The target was an antirestriction protein from Pseudomonadota.

Target sequence: MNETTETHGIVATLVPEDRRLEILPRYFGKHMIRAEVAVYTAMSSLCATYHGGFWDYVELSNDAFYMAPRLDGPLPITCDGNGYDGEMSCDAAGIVATLFALNAMAWTTEDAKFTELYHRLLAFVPSHPEAREIFTAID

Starting minibinder: DEELKEAAKKVLEEEYGLKPEKFVVYDEEQDEMLKIIFENFKETKDKMVLALLVYARVKQGYPLPEEVKEAAKKYLN

A model of the two together, with the target as the first chain:
């Protein structure tokens, strides 16, 4: 008997408005404001046209999450160190900004959670439609 | 409140190297988020947290509760 479907993989779920207040404390803990700022700082560095706005939160089934700006996309993204210069959806750009922020937080804090969150989010990237662009930007 | 916003901006720029007029994302989330952030400041004593709260609230056109104003005057000036 063969199975007709597969349900493996990491599922991404948009956090509804009534759960937004619990997300940053849940994943970032006491460093939540610093981590949030790190995401916005990363986005500002990656996207010259970024000047703020509302962000969605997306939970991952492997106990992580990422933030994504709710802007008119696609966004122009430039990552000098990795040679990426192109466009991404807001969702993909948010993943890149979140990965940079988690890496920065791992270096600046003694909290291993940021390293764990980084790798859990990175595990999701291969299934993303813009995986190639994301991997190039963070390489 | 504009004076407090400018004091918060100065702290963010001089002590933390942030340029909040360009990079800080303000959140439309209401008084509940303000409470969470202010409690985080009280727990951590992180002046950056207070400065971001003050800057974002005033930039969005929302009033600062008296307790937050008092903290801002004490720690950001």
């Amino acid at each position: 008997m063969n199975e007709t479907t597969e349900t493996h993989g990491i599922v991404a779920t948009l956090v509804p408005e009534d759960r937004r207040l619990e997300i940053l404390p849940r994943y970032f803990g006491k460093h939540m404001i610093r981590a949030e700022v790190a995401v916005y700082t990363a986005m500002s560095s990656l996207c010259a046209t970024y000047h703020g706005g509302f962000w969605d939160y997306v939970e991952l089934s492997n106990d992580a999450f990422y933030m994504a700006p709710r802007l008119d996309g696609p966004l122009p993204i430039t990552c000098d160190g990795n040679g990426y210069d192109g466009e991404m959806s807001c969702d993909a750009a948010g993943i890149v900004a979140t990965l940079f922020a988690l890496n920065a937080m791992a270096w600046t804090t003694e909290d291993a959670k940021f390293t764990e969150l980084y790798h859990r989010l990175l595990a999701f990237v291969p299934s993303h439609p813009e995986a190639r662009e994301i991997f190039t930007a963070i390489d | 409140d504009e004076e407090l916003k400018e004091a918060a901006k100065k702290v963010l720029e001089e002590e933390y190297g942030l340029k909040p007029e360009k990079f800080v994302v303000y959140d439309e989330e209401q008084d509940e988020m303000l409470k969470i952030i202010f409690e985080n400041f009280k727990e951590t004593k992180d002046k950056m947290v207070l400065a971001l709260l003050v800057y974002a609230r005033v930039k969005q056109g929302y009033p600062l509760p008296e307790e937050v104003k008092e903290a801002a005057k004490k720690y950001l000036n």

All structures and binding effects were predicted by computer, and none was measured.

## Variant 1: M48→D

M48→D had lower predicted affinity than the starting design, which served as the first template. In helix 3, M48 had packed against target R34 and V37. The variant could not be placed confidently, but a short, charged aspartate was probably a poor substitute for this nonpolar contact, even near an arginine.

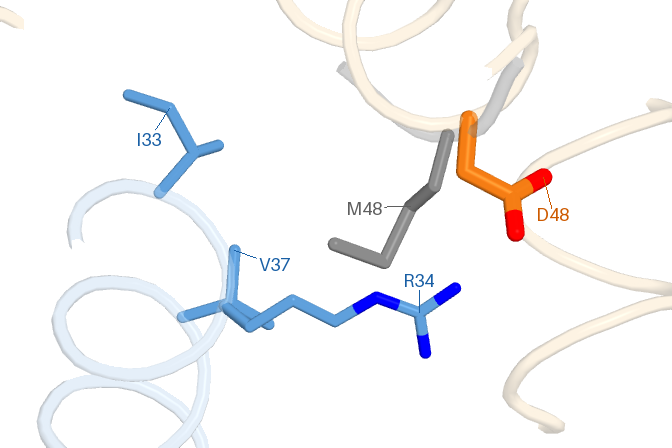
M48→D overlaid on the template's pose beside target I33, R34 and V37, with the old side chain gray, the new one orange and target residues blue. Dashes in these pictures mark polar contacts in a single prediction; some don't hold up in repeat predictions, and the text doesn't count them.

## Variant 2: F23→R/I36→T

F23→R/I36→T was expected to weaken binding. Loop residue F23 had grazed target Y40, while I36 in helix 2 had rested on target L21 and M32. No reliable binding mode emerged. Both mutations exchanged hydrophobic side chains for more polar ones, and either could have been responsible.

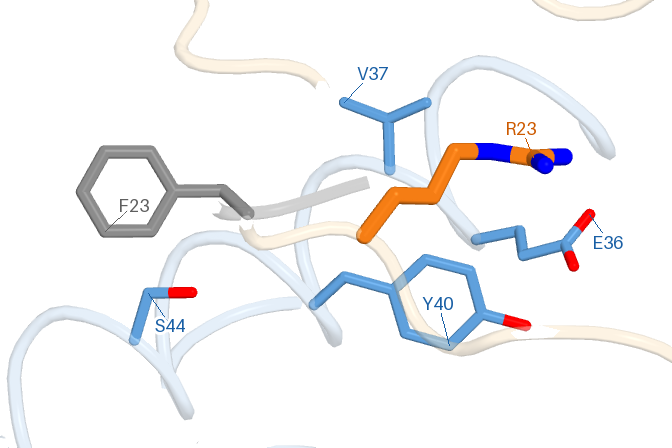
F23→R overlaid on the template's pose, near target V37 and Y40.

## Variant 3: K22→I

K22→I brought a large gain in modelled complex formation. The loop lysine had lain against target H51, whereas isoleucine packed against target Y40 and Y50. A branched hydrocarbon plausibly suited these aromatic rings better than a flexible, charged chain. Elsewhere, binder Y16 gained contact with target R34, and binder M48 with target I33. This variant became the template.

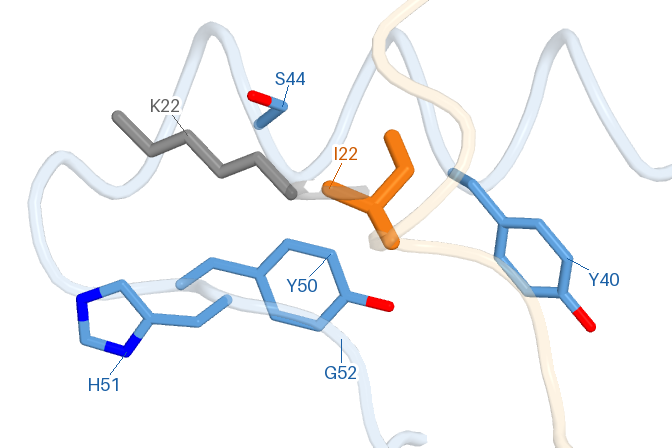
K22→I with the old binder overlaid on the new pose, near target Y40, Y50 and H51.

## Variant 4: M48→F

M48→F was a predicted setback. Phenylalanine retained methionine's contacts with target I33, R34 and V37, but binder I22 lost target Y40 as binder D27 met target F54. The rigid ring may have fitted less easily than flexible methionine and shifted the binder.

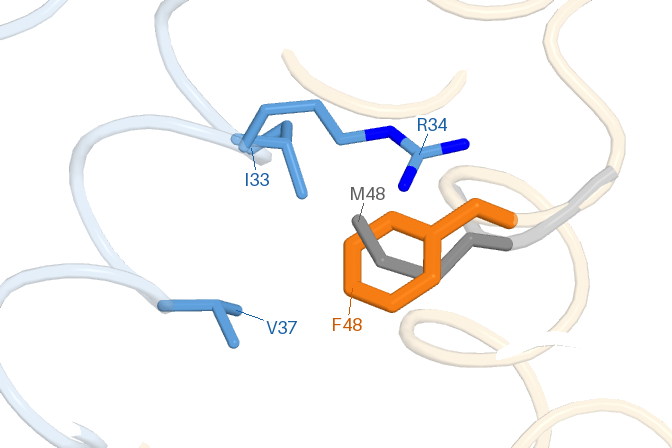
M48→F beside target I33, R34 and V37.

## Variant 5: V24→L/M33→G

Computed affinity after V24→L/M33→G was essentially unchanged, and the template was retained. Loop position 24 lost its contact with target Y40, and glycine in helix 2 only brushed target L21, where methionine had packed. Neither original contact appeared essential, although opposing effects could have cancelled.

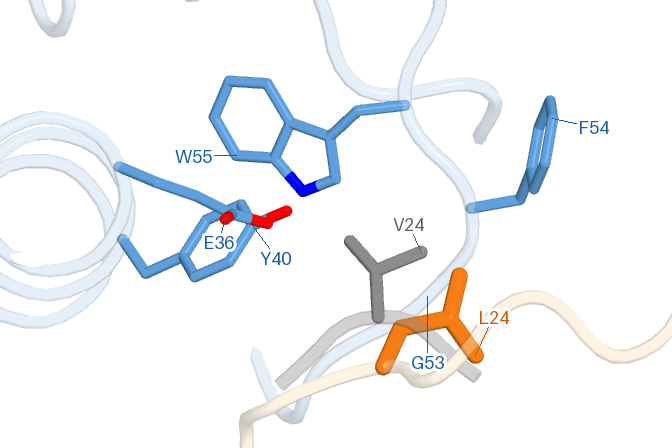
V24→L near target Y40, G53 and F54.

## Variant 6: I36→V/D46→P

I36→V/D46→P had far lower predicted affinity than the template. I36 had contacted target L21 and M32, and loop residue D46 had formed a salt bridge with target R34. The variant's placement was uncertain. Proline removed the charge and restricted the backbone, while valine shortened a hydrophobic side chain, but their effects could not be separated.

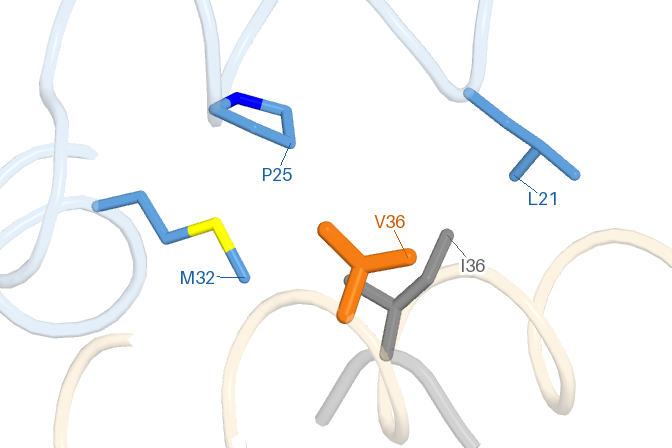
I36→V overlaid on the template's pose, near target L21, P25 and M32.

## Variant 7: I36→L

I36→L was expected to make binding neither stronger nor weaker, and was not adopted. Leucine kept the contact with target M32 and exchanged target L21 for P25. This nonpolar patch apparently accepted either shape of an equally sized aliphatic side chain.

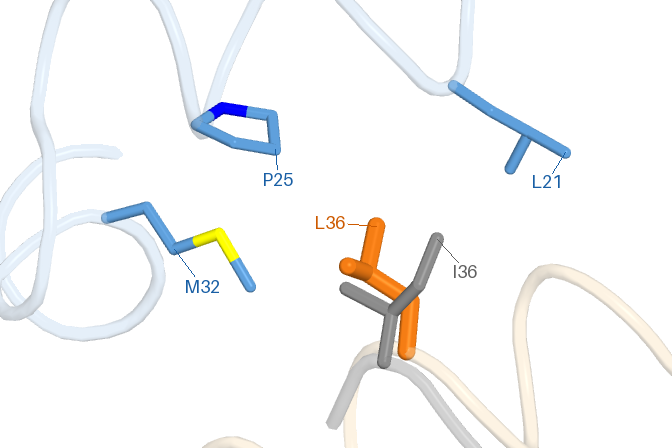
I36→L beside target L21, P25 and M32.

## Variant 8: E32→K/M48→L

E32→K/M48→L made little difference to modelled complex formation and was set aside. In helix 2, position 32 touched target L21 with either charge, suggesting that the contact relied on the side chain's hydrocarbon portion. L48 kept target R34 but lost I33 and V37, and binder Y16 lost target R34. This reduced packing was tolerated, at least in combination.

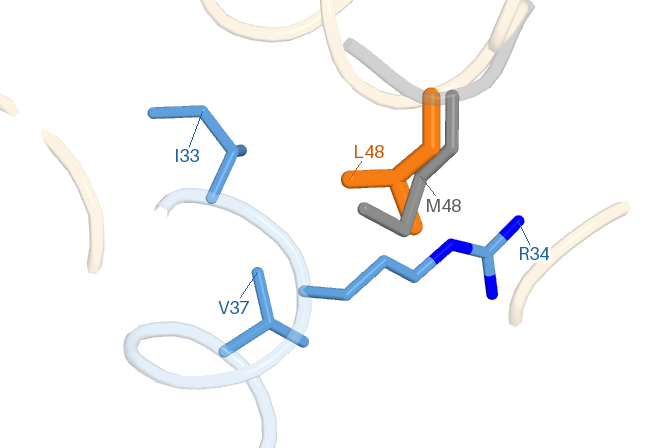
M48→L beside target I33, R34 and V37.

## Variant 9: I22→L

I22→L was predicted to be neutral, so the template kept isoleucine. Leucine stayed against target Y50 and traded target Y40 for H51. The earlier gain over lysine therefore seemed to reflect hydrophobic character more than a particular branching pattern.

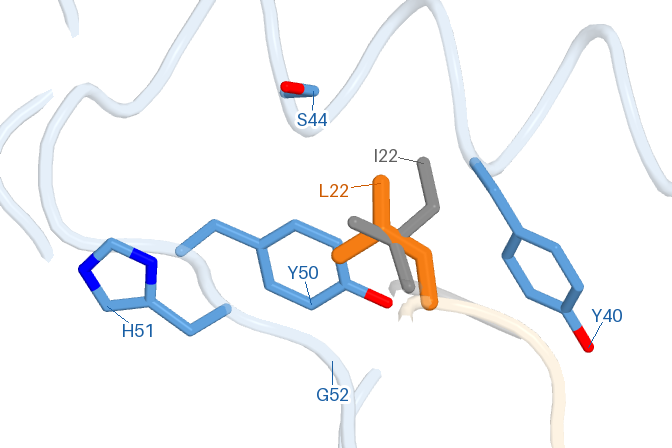
I22→L near target Y40, Y50 and H51.

## Variant 10: E29→I/N40→H

Computed affinity after E29→I/N40→H, both in helix 2, turned out much lower. Position 29 lost its contact with target L21. Histidine preserved asparagine's hydrogen bond to the target K30 backbone and its contact with M32, and added packing against target K30 and I33.

Elsewhere, binder V24 reached target G52 and binder Y26 hydrogen-bonded to target E36, while binder Y16 and M48 lost target R34 and I33, respectively. These mixed changes did not clearly explain so large a decline or implicate either mutation alone.

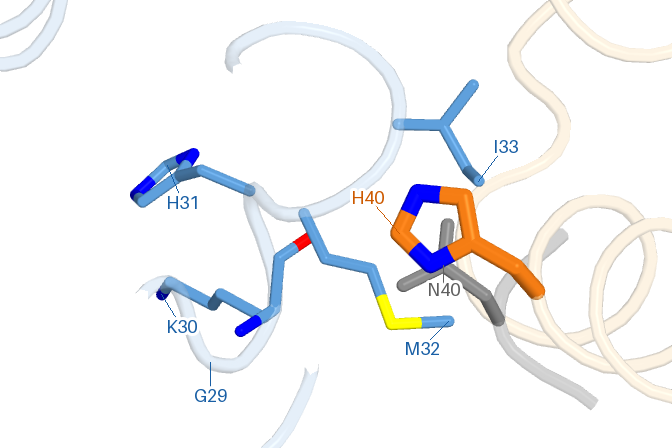
N40→H near target K30, M32 and I33.

## Variant 11: I36→Y

I36→Y had much lower predicted affinity than the template. Tyrosine contacted target P25 and M32 instead of L21 and M32, and binder E29 also lost target L21. Because leucine had made the same switch of partners without penalty, tyrosine's bulk or polar hydroxyl was the likelier cause.

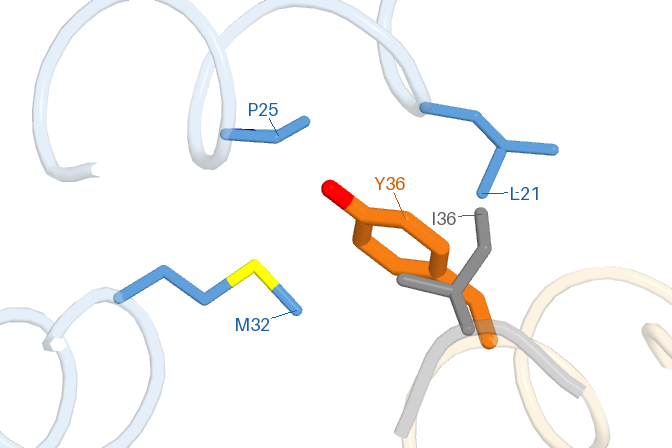
I36→Y beside target L21, P25 and M32.

## Variant 12: F23→W/D46→E

F23→W/D46→E was expected to weaken binding greatly. In the template, F23 lay against target V37 and Y40, and D46 paired with target R34. The variant gave no dependable structure of the complex. Both mutations preserved chemical class while adding size, suggesting that at least one site had strict geometric requirements.

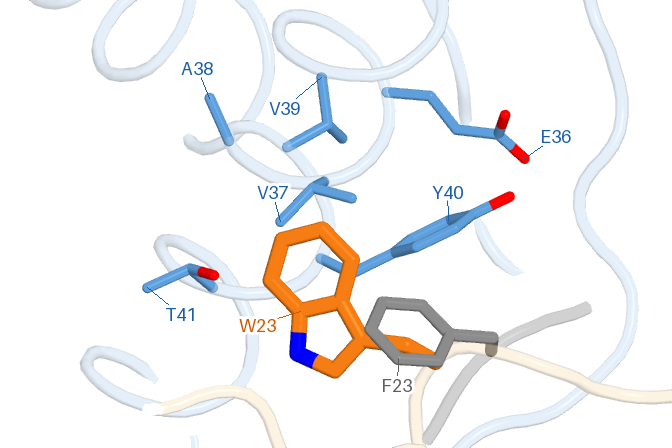
F23→W overlaid on the template's pose, near target V37, Y40 and T41.

## Variant 13: Q30→H/I36→L

Q30→H/I36→L had no clear effect on modelled complex formation and was not carried forward. Position 30 in helix 2 made no persistent target contact with either side chain. Leucine again moved from target L21 to P25 while keeping M32, and binder E32 lost target L21. The result matched that of I36→L alone.

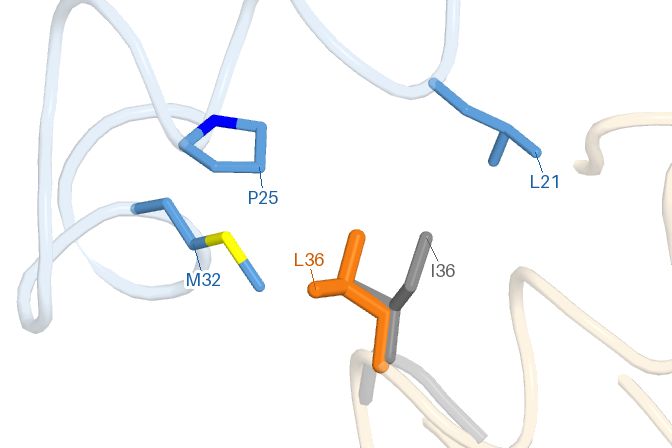
I36→L near target L21, P25 and M32.

## Variant 14: I37→V/A56→V

I37→V/A56→V was a predicted improvement, and both mutations entered the template. Binder position 37 in helix 2 still contacted target I33, while position 56 in helix 3 had no stable target contact before or after. Binder K19 gained a hydrogen bond to target S44 and binder V25 reached target G53, although binder M48 lost target I33. Repacking within the binder may have adjusted its fit, but neither mutation was tested alone.

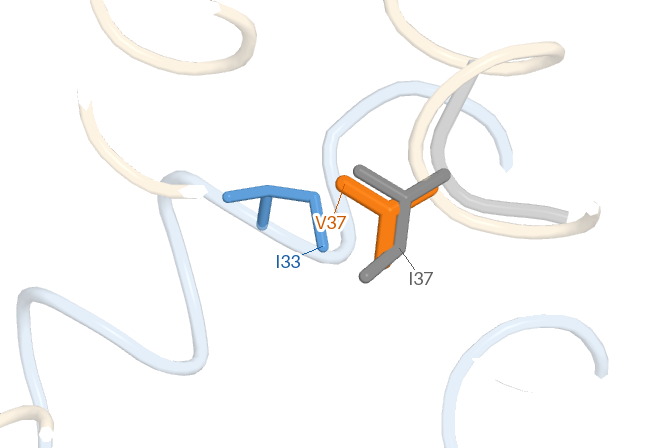
I37→V beside target I33.

## Variant 15: E43→D

Computed affinity after E43→D was lower, and glutamate was retained. In helix 2, E43 had only skimmed target K30, and the shorter aspartate made no lasting contact. Binder M48 regained target I33. Weaker attraction to the lysine was possible, but such a marginal contact offered little explanation.

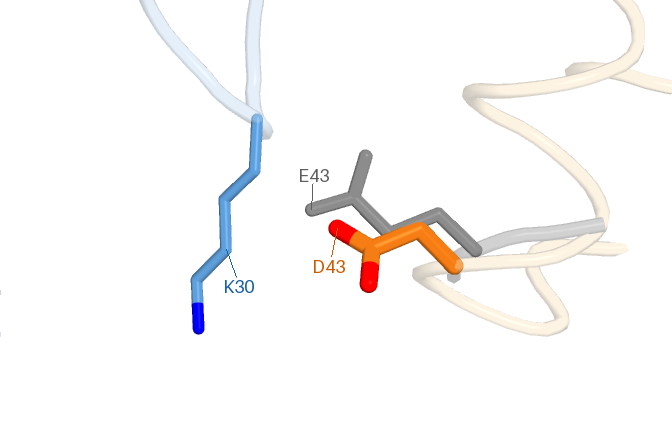
E43→D near target K30.

## Variant 16: M33→W

M33→W had higher predicted affinity than the template and was kept. Like methionine, tryptophan packed against target L21. Binder I22 gained target H51 and G52, binder V24 gained target G53, and binder E28 no longer sat near the like-charged target E17. The recently acquired contacts of binder K19 and V25 disappeared. Since glycine had been tolerated here alongside V24→L, methionine had probably contributed little, whereas the broad indole ring may have covered target L21 more effectively.

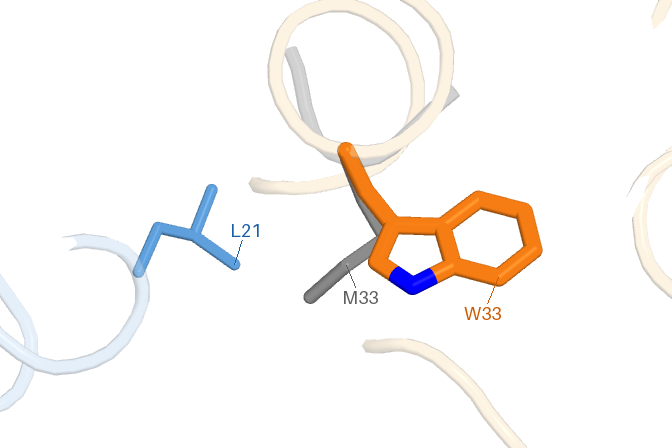
M33→W beside target L21.

## Final design and target preferences

The best design carried K22→I/M33→W/I37→V/A56→V and was predicted to bind far better than the start, in a confidently modelled complex.

Final sequence: DEELKEAAKKVLEEEYGLKPEIFVVYDEEQDEWLKIVFENFKETKDKMVLALLVYVRVKQGYPLPEEVKEAAKKYLN

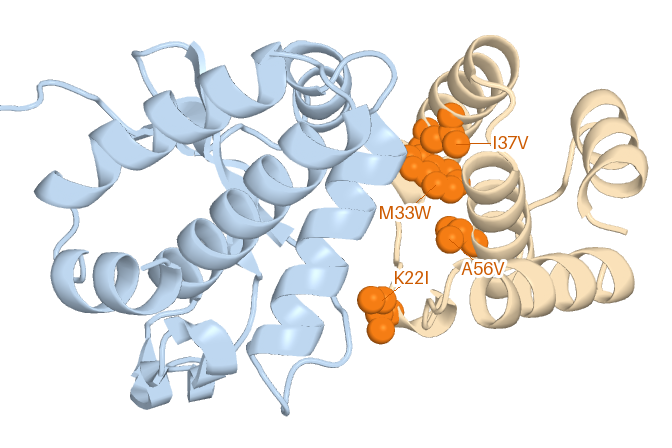
The final complex, with the target pale blue, the binder pale orange and the side chains from K22→I/M33→W/I37→V/A56→V as orange spheres.

The predictions favored a largely hydrophobic interface. The clearest preference was for isoleucine or leucine over lysine at binder position 22, near the target's Y50–G52 loop. Beside it, binder F23 covered target V37 and Y40. In helix 2, the models favored tryptophan at 33 against target L21 and isoleucine or leucine at 36 against target M32. Valine at 37, facing target I33, was favored in combination with valine at 56. Flexible methionine suited position 48 against target I33, R34 and V37, with leucine tolerated in a double mutant.

Polar contacts accompanied this packing in the final model. Binder D46 and E29 formed salt bridges with target R34 and R20, respectively, while binder N40 and Y26 hydrogen-bonded to the target K30 backbone and R70. Their individual contributions were not isolated, but every variant altering D46, or E29 and N40, fared far worse. The predictions also argued against aromatic replacements at 36 and 48, aspartate at 43 or 48, and making positions 23 and 36 polar together.